# Minibinder design review: a Chytriomycetaceae cyclic nucleotide-binding domain-containing protein

The target is a cyclic nucleotide-binding domain-containing protein from Chytriomycetaceae.

Target sequence: MNESLRMEIAAHNCKELIQKVNFLRREANDGRDELFVGRIATVLIACYFVPGDVIITQGEYFILSGTVDIIVNGNHVVSFNDGAFFGEVALIANIPRTATVQASSSCSMYRLTRPDFMRILTEFEDVKQRIDVIYNERMAKVKLEEEARKLAAGTAVIS

Starting minibinder: SQKERLLAVVRAVLRAMARGDREEARRRFRELRRLFEEYEAEGASEEIRDLYRFARNMYFFFMP

The predicted pose of the binder on its target:
């Protein structure tokens, strides 16, 4: 395969992906947007699945085409399709260990591993800071929700 | 059953989020919370807890 053509296709898909994934957007106006795209495109791993395949969530997966089902303790809860993402960086969404991700169609995806992603983030402080802020805000909301729920439950018992 | 009722509300939250209906998603999440509190008081199974936690985490991830 022509290496230059493969990189051009990956770069195009990476630009589309970055526009759709809020925590990957550049906020610094430092002229390095194309470098960022190039870094990500270099480490994207093309993945293909057929209906019935179980997907082991290691890293982040971005669906180019196809549908996956999220199954929690044997119960289908939601499906993702073209343009969606899921995985370890979606840890803000916290897919539980008992969840199964299963292709329900033929799927074409990109995978971004955590070591590769963390390495790239050392070069792009604005993206790293955005991810840290989002993670901390989302975790704080979850903690406050659970504290409020536990307090309400304790009050009901007392009453 | 408790599972079937909770699962229906979980799906309702996620459907509303998928179509961008923030007010419906918020309303359905409040319903989910209330229903889970009821089941937790009755000794919710790990299955029930997993369904709730998944929906809660999805809600806070996609409702910034």

All structures and changes in binding described here are computed predictions, and none has been confirmed by measurement.

## Helices 2 and 3

The predicted effect of p.Arg33Asp with p.Leu51Trp on binding, judged against the starting design, is a large reduction. Originally, binder Arg33 in helix 2 forms a salt bridge with target Glu145, and binder Leu51 in helix 3 rests against target Val72. The mutant cannot be placed reliably. Aspartate may repel the glutamate and tryptophan may crowd the valine, but their effects cannot be separated. The start remains the working design.

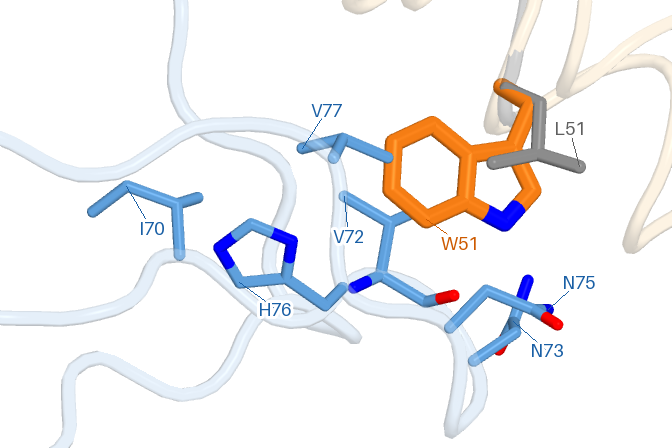
The p.Leu51Trp substitution overlaid on the earlier pose near target Ile70, Val72 and Val77, with the old side chain gray, the new one orange and target residues blue. In every panel, a dashed line is a polar contact in that particular model; the discussion ignores those that don't recur across predictions.

Against the target, the form carrying p.Asn57Arg and p.Phe61Trp is predicted to perform far worse than the working design. In helix 3, binder Asn57 contacts target Ala93, while binder Phe61 meets target Ile92 and Arg138. Both replacements are larger and might overfill the space beside this target loop, although the mutant yields no dependable pose to show it.

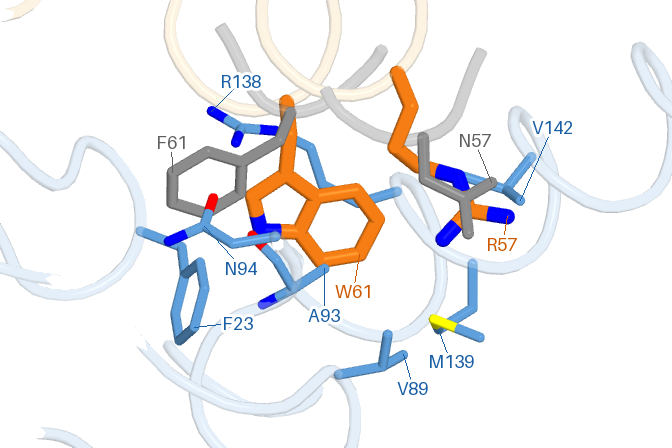
The p.Asn57Arg and p.Phe61Trp substitutions with target Ala93, Asn94, Arg138 and Met139.

With p.Asp50Tyr and p.Phe54Trp in helix 3, the modelled complex weakens. Binder Tyr50 still touches target Asn73 and Thr98 but lacks the aspartate's hydrogen bonds to them. Binder Trp54 keeps target Ile70, Val72 and Val77, while trading Val78 and Pro96 for Ala99. Lost polar pairing or a poorer ring fit could each be responsible.

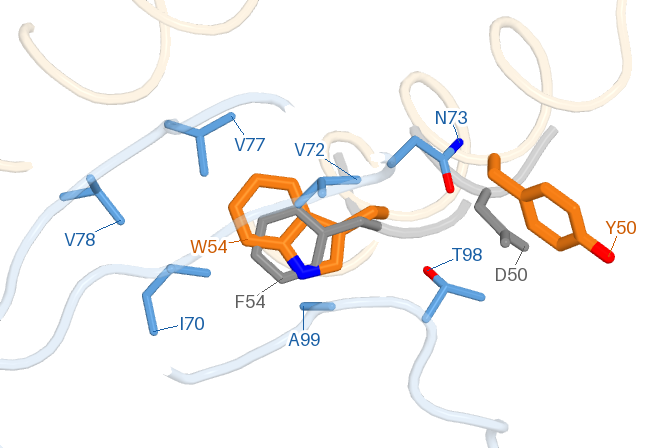
The p.Asp50Tyr and p.Phe54Trp substitutions among target Ile70, Val72, Asn73, Val77 and Thr98.

## Helix 1 and the adjoining contacts

The mutant combining p.Leu7Trp and p.Glu40Gly is expected to bind less strongly than the working design. Binder Leu7 in helix 1 lies against target Asn75, and binder Glu40 in helix 2 pairs with target Arg149. The mutant's placement is uncertain. Glycine removes the charge and may loosen its helix, while tryptophan may be too bulky beside the target strand.

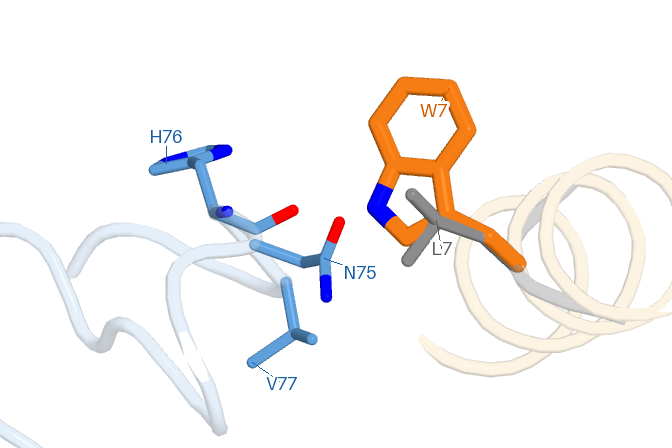
The p.Leu7Trp substitution overlaid on the earlier pose, beside target Asn75, His76 and Val77.

Benchmarked against the working design, the p.Ala18Leu mutant ranks higher for predicted binding. Binder Ala18 in helix 1 makes no lasting contact, whereas leucine reaches target Val78 and Phe80. Covering more of this hydrophobic strand surface probably explains the gain, which comes despite helix 2 losing some contact with target Glu145 and Arg149. This mutant becomes the working design.

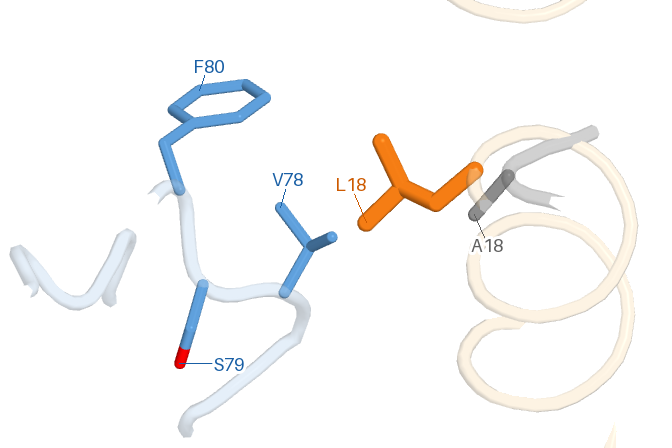
The p.Ala18Leu substitution beside target Val78, Ser79 and Phe80.

The computed effect of p.Phe61Tyr, near the end of helix 3, is roughly neutral. In the working design, binder Phe61 touches target Arg138 and hydrogen-bonds to it through the backbone. Tyrosine preserves this, adds contact with target Leu91, Ile92, Ala93 and Met139, and bonds to the Ala93 backbone. The extra contacts bring no clear benefit, perhaps because burying a hydroxyl has a cost, and phenylalanine stays.

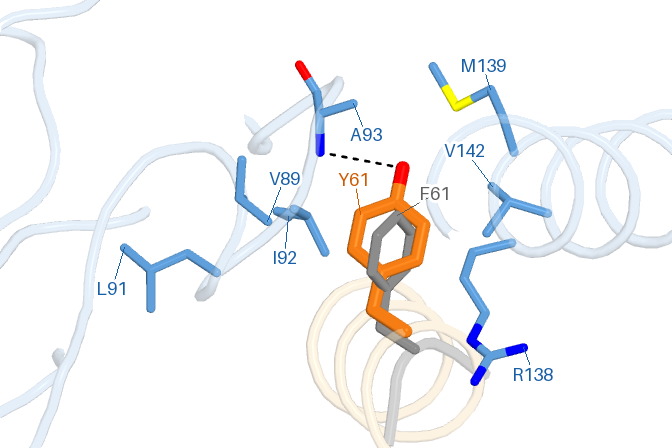
The p.Phe61Tyr substitution with target Leu91, Ile92, Ala93, Arg138 and Met139.

Owing to p.Val10Arg and p.Met58Ser together, the predicted complex weakens greatly. Binder Val10 in helix 1 sits against target Val77, while binder Met58 in helix 3 only grazes target Phe80 and Leu91. No reliable pose emerges for the mutant. Both substitutions put polar groups opposite hydrophobic residues, a plausible mismatch.

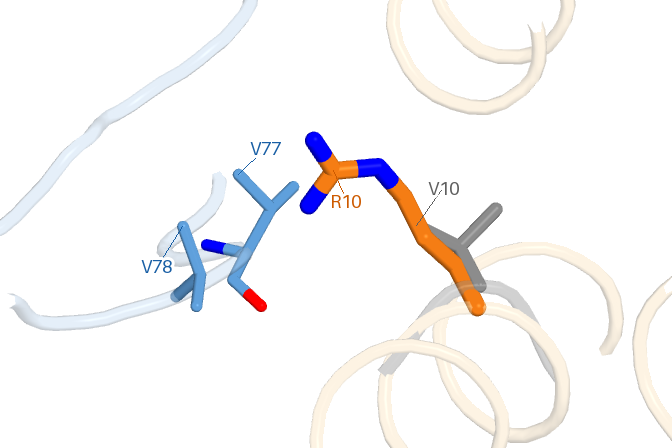
The p.Val10Arg substitution overlaid on the earlier pose, near target Val77 and Val78.

In the predictions, the mutant with p.Gln2Asp and p.Arg53Phe seems to bind more strongly than the working design. Binder position 2 in helix 1 makes no lasting contact before or after. In helix 3, Phe53 lies against target Arg149, which binder Arg53 did not engage. An aromatic ring plausibly suits that arginine better than another positive charge, though neither substitution is tested alone. Both are carried forward.

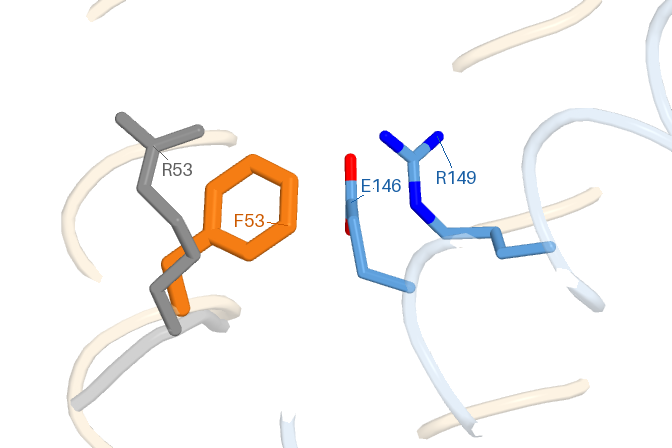
The p.Arg53Phe substitution beside target Glu146 and Arg149.

Compared with the working design, p.Val10Lys ranks far lower for predicted binding. It replaces the binder valine that meets target Val77, and the complex can no longer be modelled with confidence. Together with the earlier arginine, this single substitution suggests that the site cannot accommodate a long, positively charged side chain.

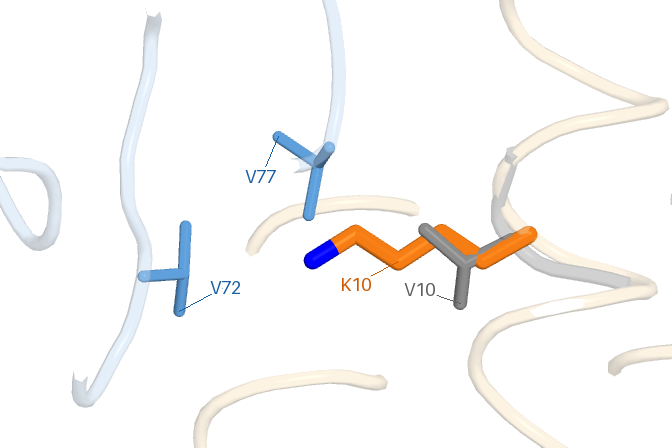
The p.Val10Lys substitution overlaid on the earlier pose, near target Val72 and Val77.

The effect of p.Arg11His with p.Glu40Arg is a reduction in predicted binding. Binder His11 in helix 1 keeps the arginine's hydrogen bond to the target His76 backbone and its contact with target Val77. Binder Arg40 loses the salt bridge to target Arg149 and merely brushes target Ala152. The pose shifts, and binder Leu18 leaves target Phe80. The charge reversal is a plausible cause, but it is not isolated.

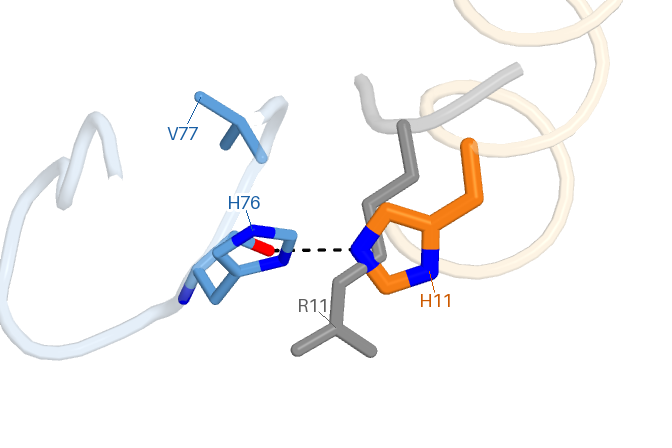
The p.Arg11His substitution beside target His76 and Val77.

## The face toward the target's C-terminal helix

Against the target, the p.Tyr52His form is predicted to perform far worse than the working design. Binder Tyr52 in helix 3 only skims target Glu145, and histidine makes no consistent contact, so the local change explains little. However, the pose shifts, and binder Arg33, Glu40 and Arg56 lose their salt bridges to target Glu145, Arg149 and Glu146, respectively. Tyrosine may help hold the binder's helices in position.

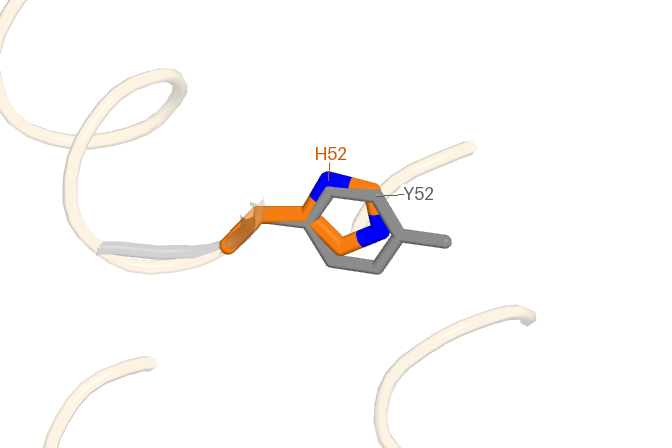
The p.Tyr52His substitution with the old binder overlaid on the new pose and no target residue close enough to draw.

With p.Lys3Gln and p.Phe60Asn, the modelled complex weakens. Binder Lys3 in helix 1 hydrogen-bonds to target Asn75, which glutamine scarcely reaches. Binder Phe60 in helix 3 rests on target Glu145, whereas asparagine only grazes target Arg138 and Lys141. Nearby salt bridges also rearrange. Losing the ring's broad cover of the target helix may matter, as may losing the hydrogen bond.

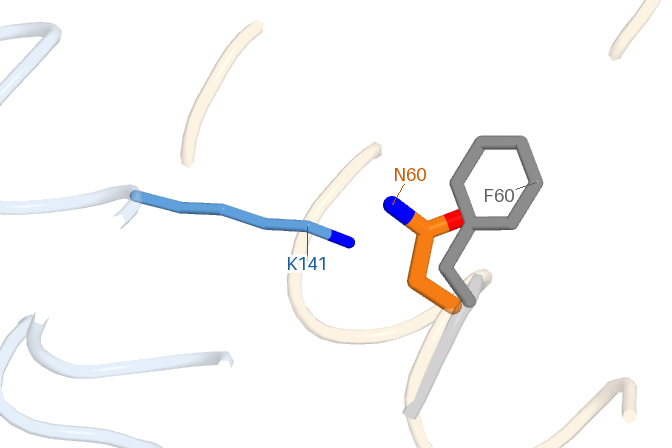
The p.Phe60Asn substitution near target Lys141, with the old binder overlaid on the new pose.

The mutant pairing p.Arg11Thr with p.Phe61Leu is expected to bind far less strongly than the working design. Binder Thr11 loses the bond to the target His76 backbone that arginine and histidine both make. Binder Leu61 retains target Arg138 but gives up the ring's contacts with target Tyr135 and Met139. Shorter reach at both sites may account for the drop.

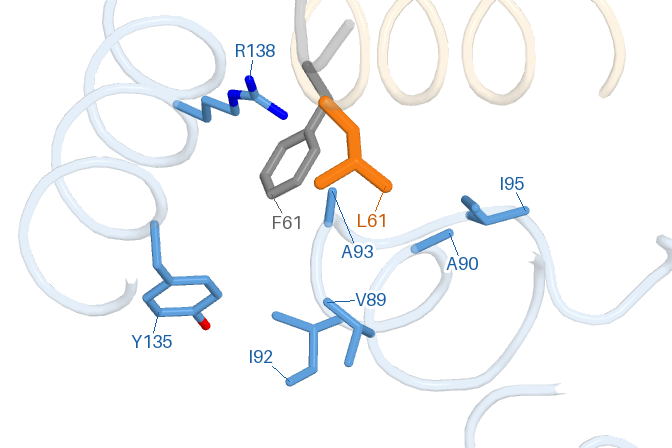
The p.Phe61Leu substitution among target Ile92, Ala93, Tyr135 and Arg138.

## The ends of helix 3

Benchmarked against the working design, p.Glu47Lys ranks lower for computed binding. Binder Glu47, early in helix 3, touches target Asn73 and hydrogen-bonds to target Asn75. Lysine keeps the former contact but loses the bond. This suggests that the asparagine is best served here by a hydrogen-bond acceptor, which lysine's side chain cannot supply.

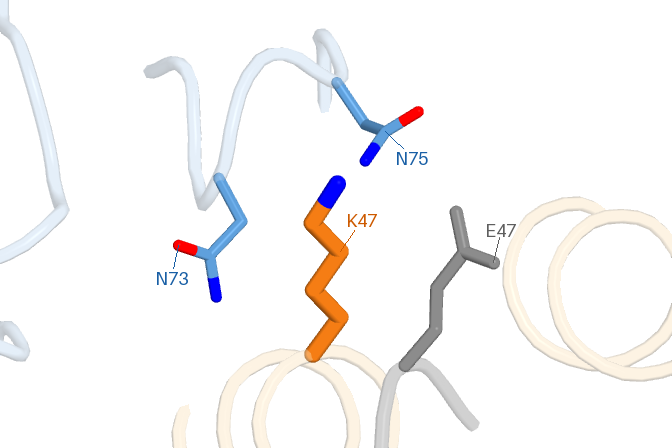
The p.Glu47Lys substitution beside target Asn73 and Asn75.

The predicted effect of p.Arg33Lys with p.Phe62Met, judged against the working design, is an improvement. Binder Lys33 gives up the salt bridge to target Glu145, and binder Met62 in helix 3 has only glancing contact with target Phe80 and Arg138, so neither site explains the gain directly. Elsewhere, binder Asp50, Met58 and Phe60 gain contact with target Thr98, Phe80 and Val142, respectively, suggesting that helix 3 sits more snugly. Both substitutions join the working design.

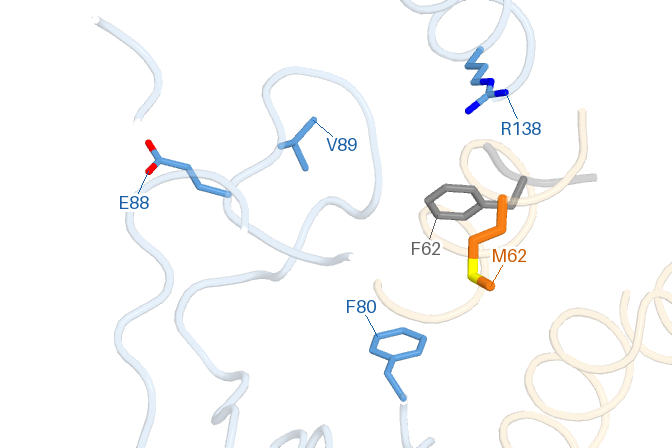
The p.Phe62Met substitution with target Phe80, Glu88, Val89 and Arg138.

The form carrying p.Phe29Tyr and p.Phe61Met is predicted to perform on a par with the working design. Binder Tyr29 in helix 2 gains a hydrogen bond to target Glu145, where phenylalanine had no lasting contact. Binder Met61 keeps target Tyr135, Arg138 and Met139 but loses Leu91. The changes may offset each other or may both be minor, and neither is kept.

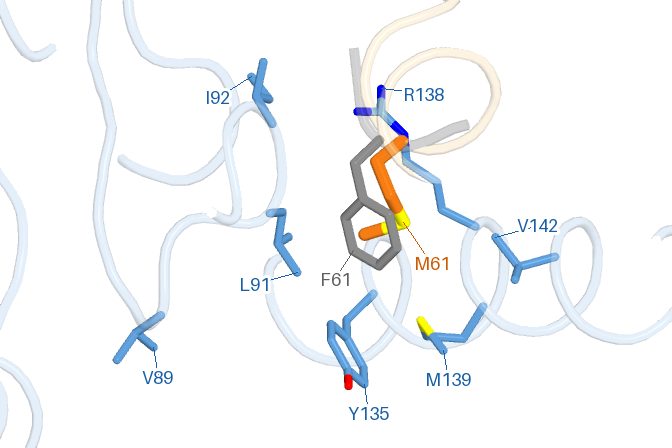
The p.Phe61Met substitution among target Leu91, Tyr135, Arg138 and Met139.

Owing to p.Lys3Thr and p.Phe61Gln together, the computed complex weakens. Binder Thr3 loses the hydrogen bond to target Asn75. Binder Gln61 holds on to target Arg138 but loses Leu91, Tyr135 and Met139, and binder Met58 parts from target Phe80. A polar amide probably suits this largely hydrophobic site poorly, though either substitution could contribute. The working design is unchanged.

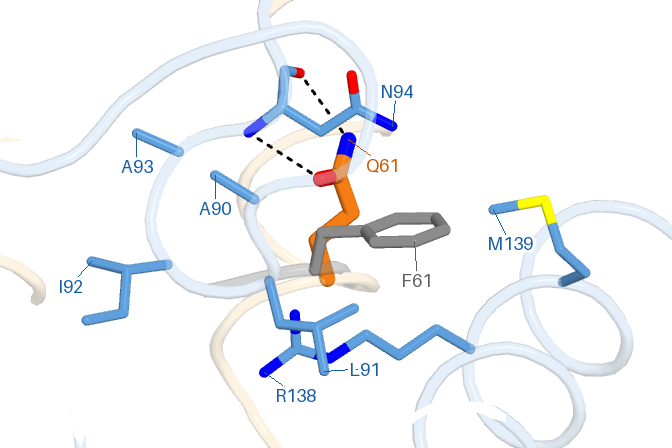
The p.Phe61Gln substitution with target Leu91, Ile92, Arg138 and Met139.

## The whole interface

The best design carries p.Gln2Asp, p.Ala18Leu, p.Arg33Lys, p.Arg53Phe and p.Phe62Met. Its predicted binding is far better than that of the start, and its interface is modelled with confidence.

Final minibinder: SDKERLLAVVRAVLRAMLRGDREEARRRFRELKRLFEEYEAEGASEEIRDLYFFARNMYFFMMP

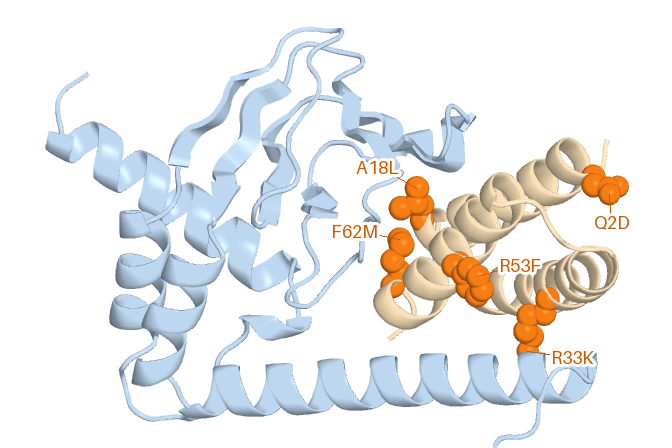
The final complex, with the target pale blue, the binder pale orange and side chains that differ from the start shown as orange spheres.

The predictions favor hydrophobic cover over the target's strand residues Ile70, Val72, Val77, Val78 and Phe80, supplied by binder Val10, Leu14, Leu18, Leu51, Phe54 and Met58. Leucine at position 18 is the only gain traced to a single substitution. Around this patch, they favor hydrogen-bonding side chains: binder Lys3 and Glu47 to target Asn75, binder Asp50 to target Asn73, and binder Arg11 to the target His76 backbone.

Along the target helix, the favored design meets target Arg149 with binder Glu40 and the rings of Phe36 and Phe53, pairs binder Arg56 with target Glu146, and lays binder Phe60 across target Lys141, Val142 and Glu145. Binder position 61 appears to suit a largely nonpolar side chain that reaches target Met139: phenylalanine, tyrosine or possibly methionine. Binder Tyr52 is worth keeping despite its minimal contact, whereas the salt bridge from binder position 33 appears dispensable.

The predictions argue most directly against lysine at binder positions 10 and 47 and histidine at 52. Paired substitutions also suggest avoiding tryptophan at 7, 51, 54 and 61, arginine at 10, charge reversal at 33 and 40, leucine at 61, and polar amides in place of the rings at 60 and 61.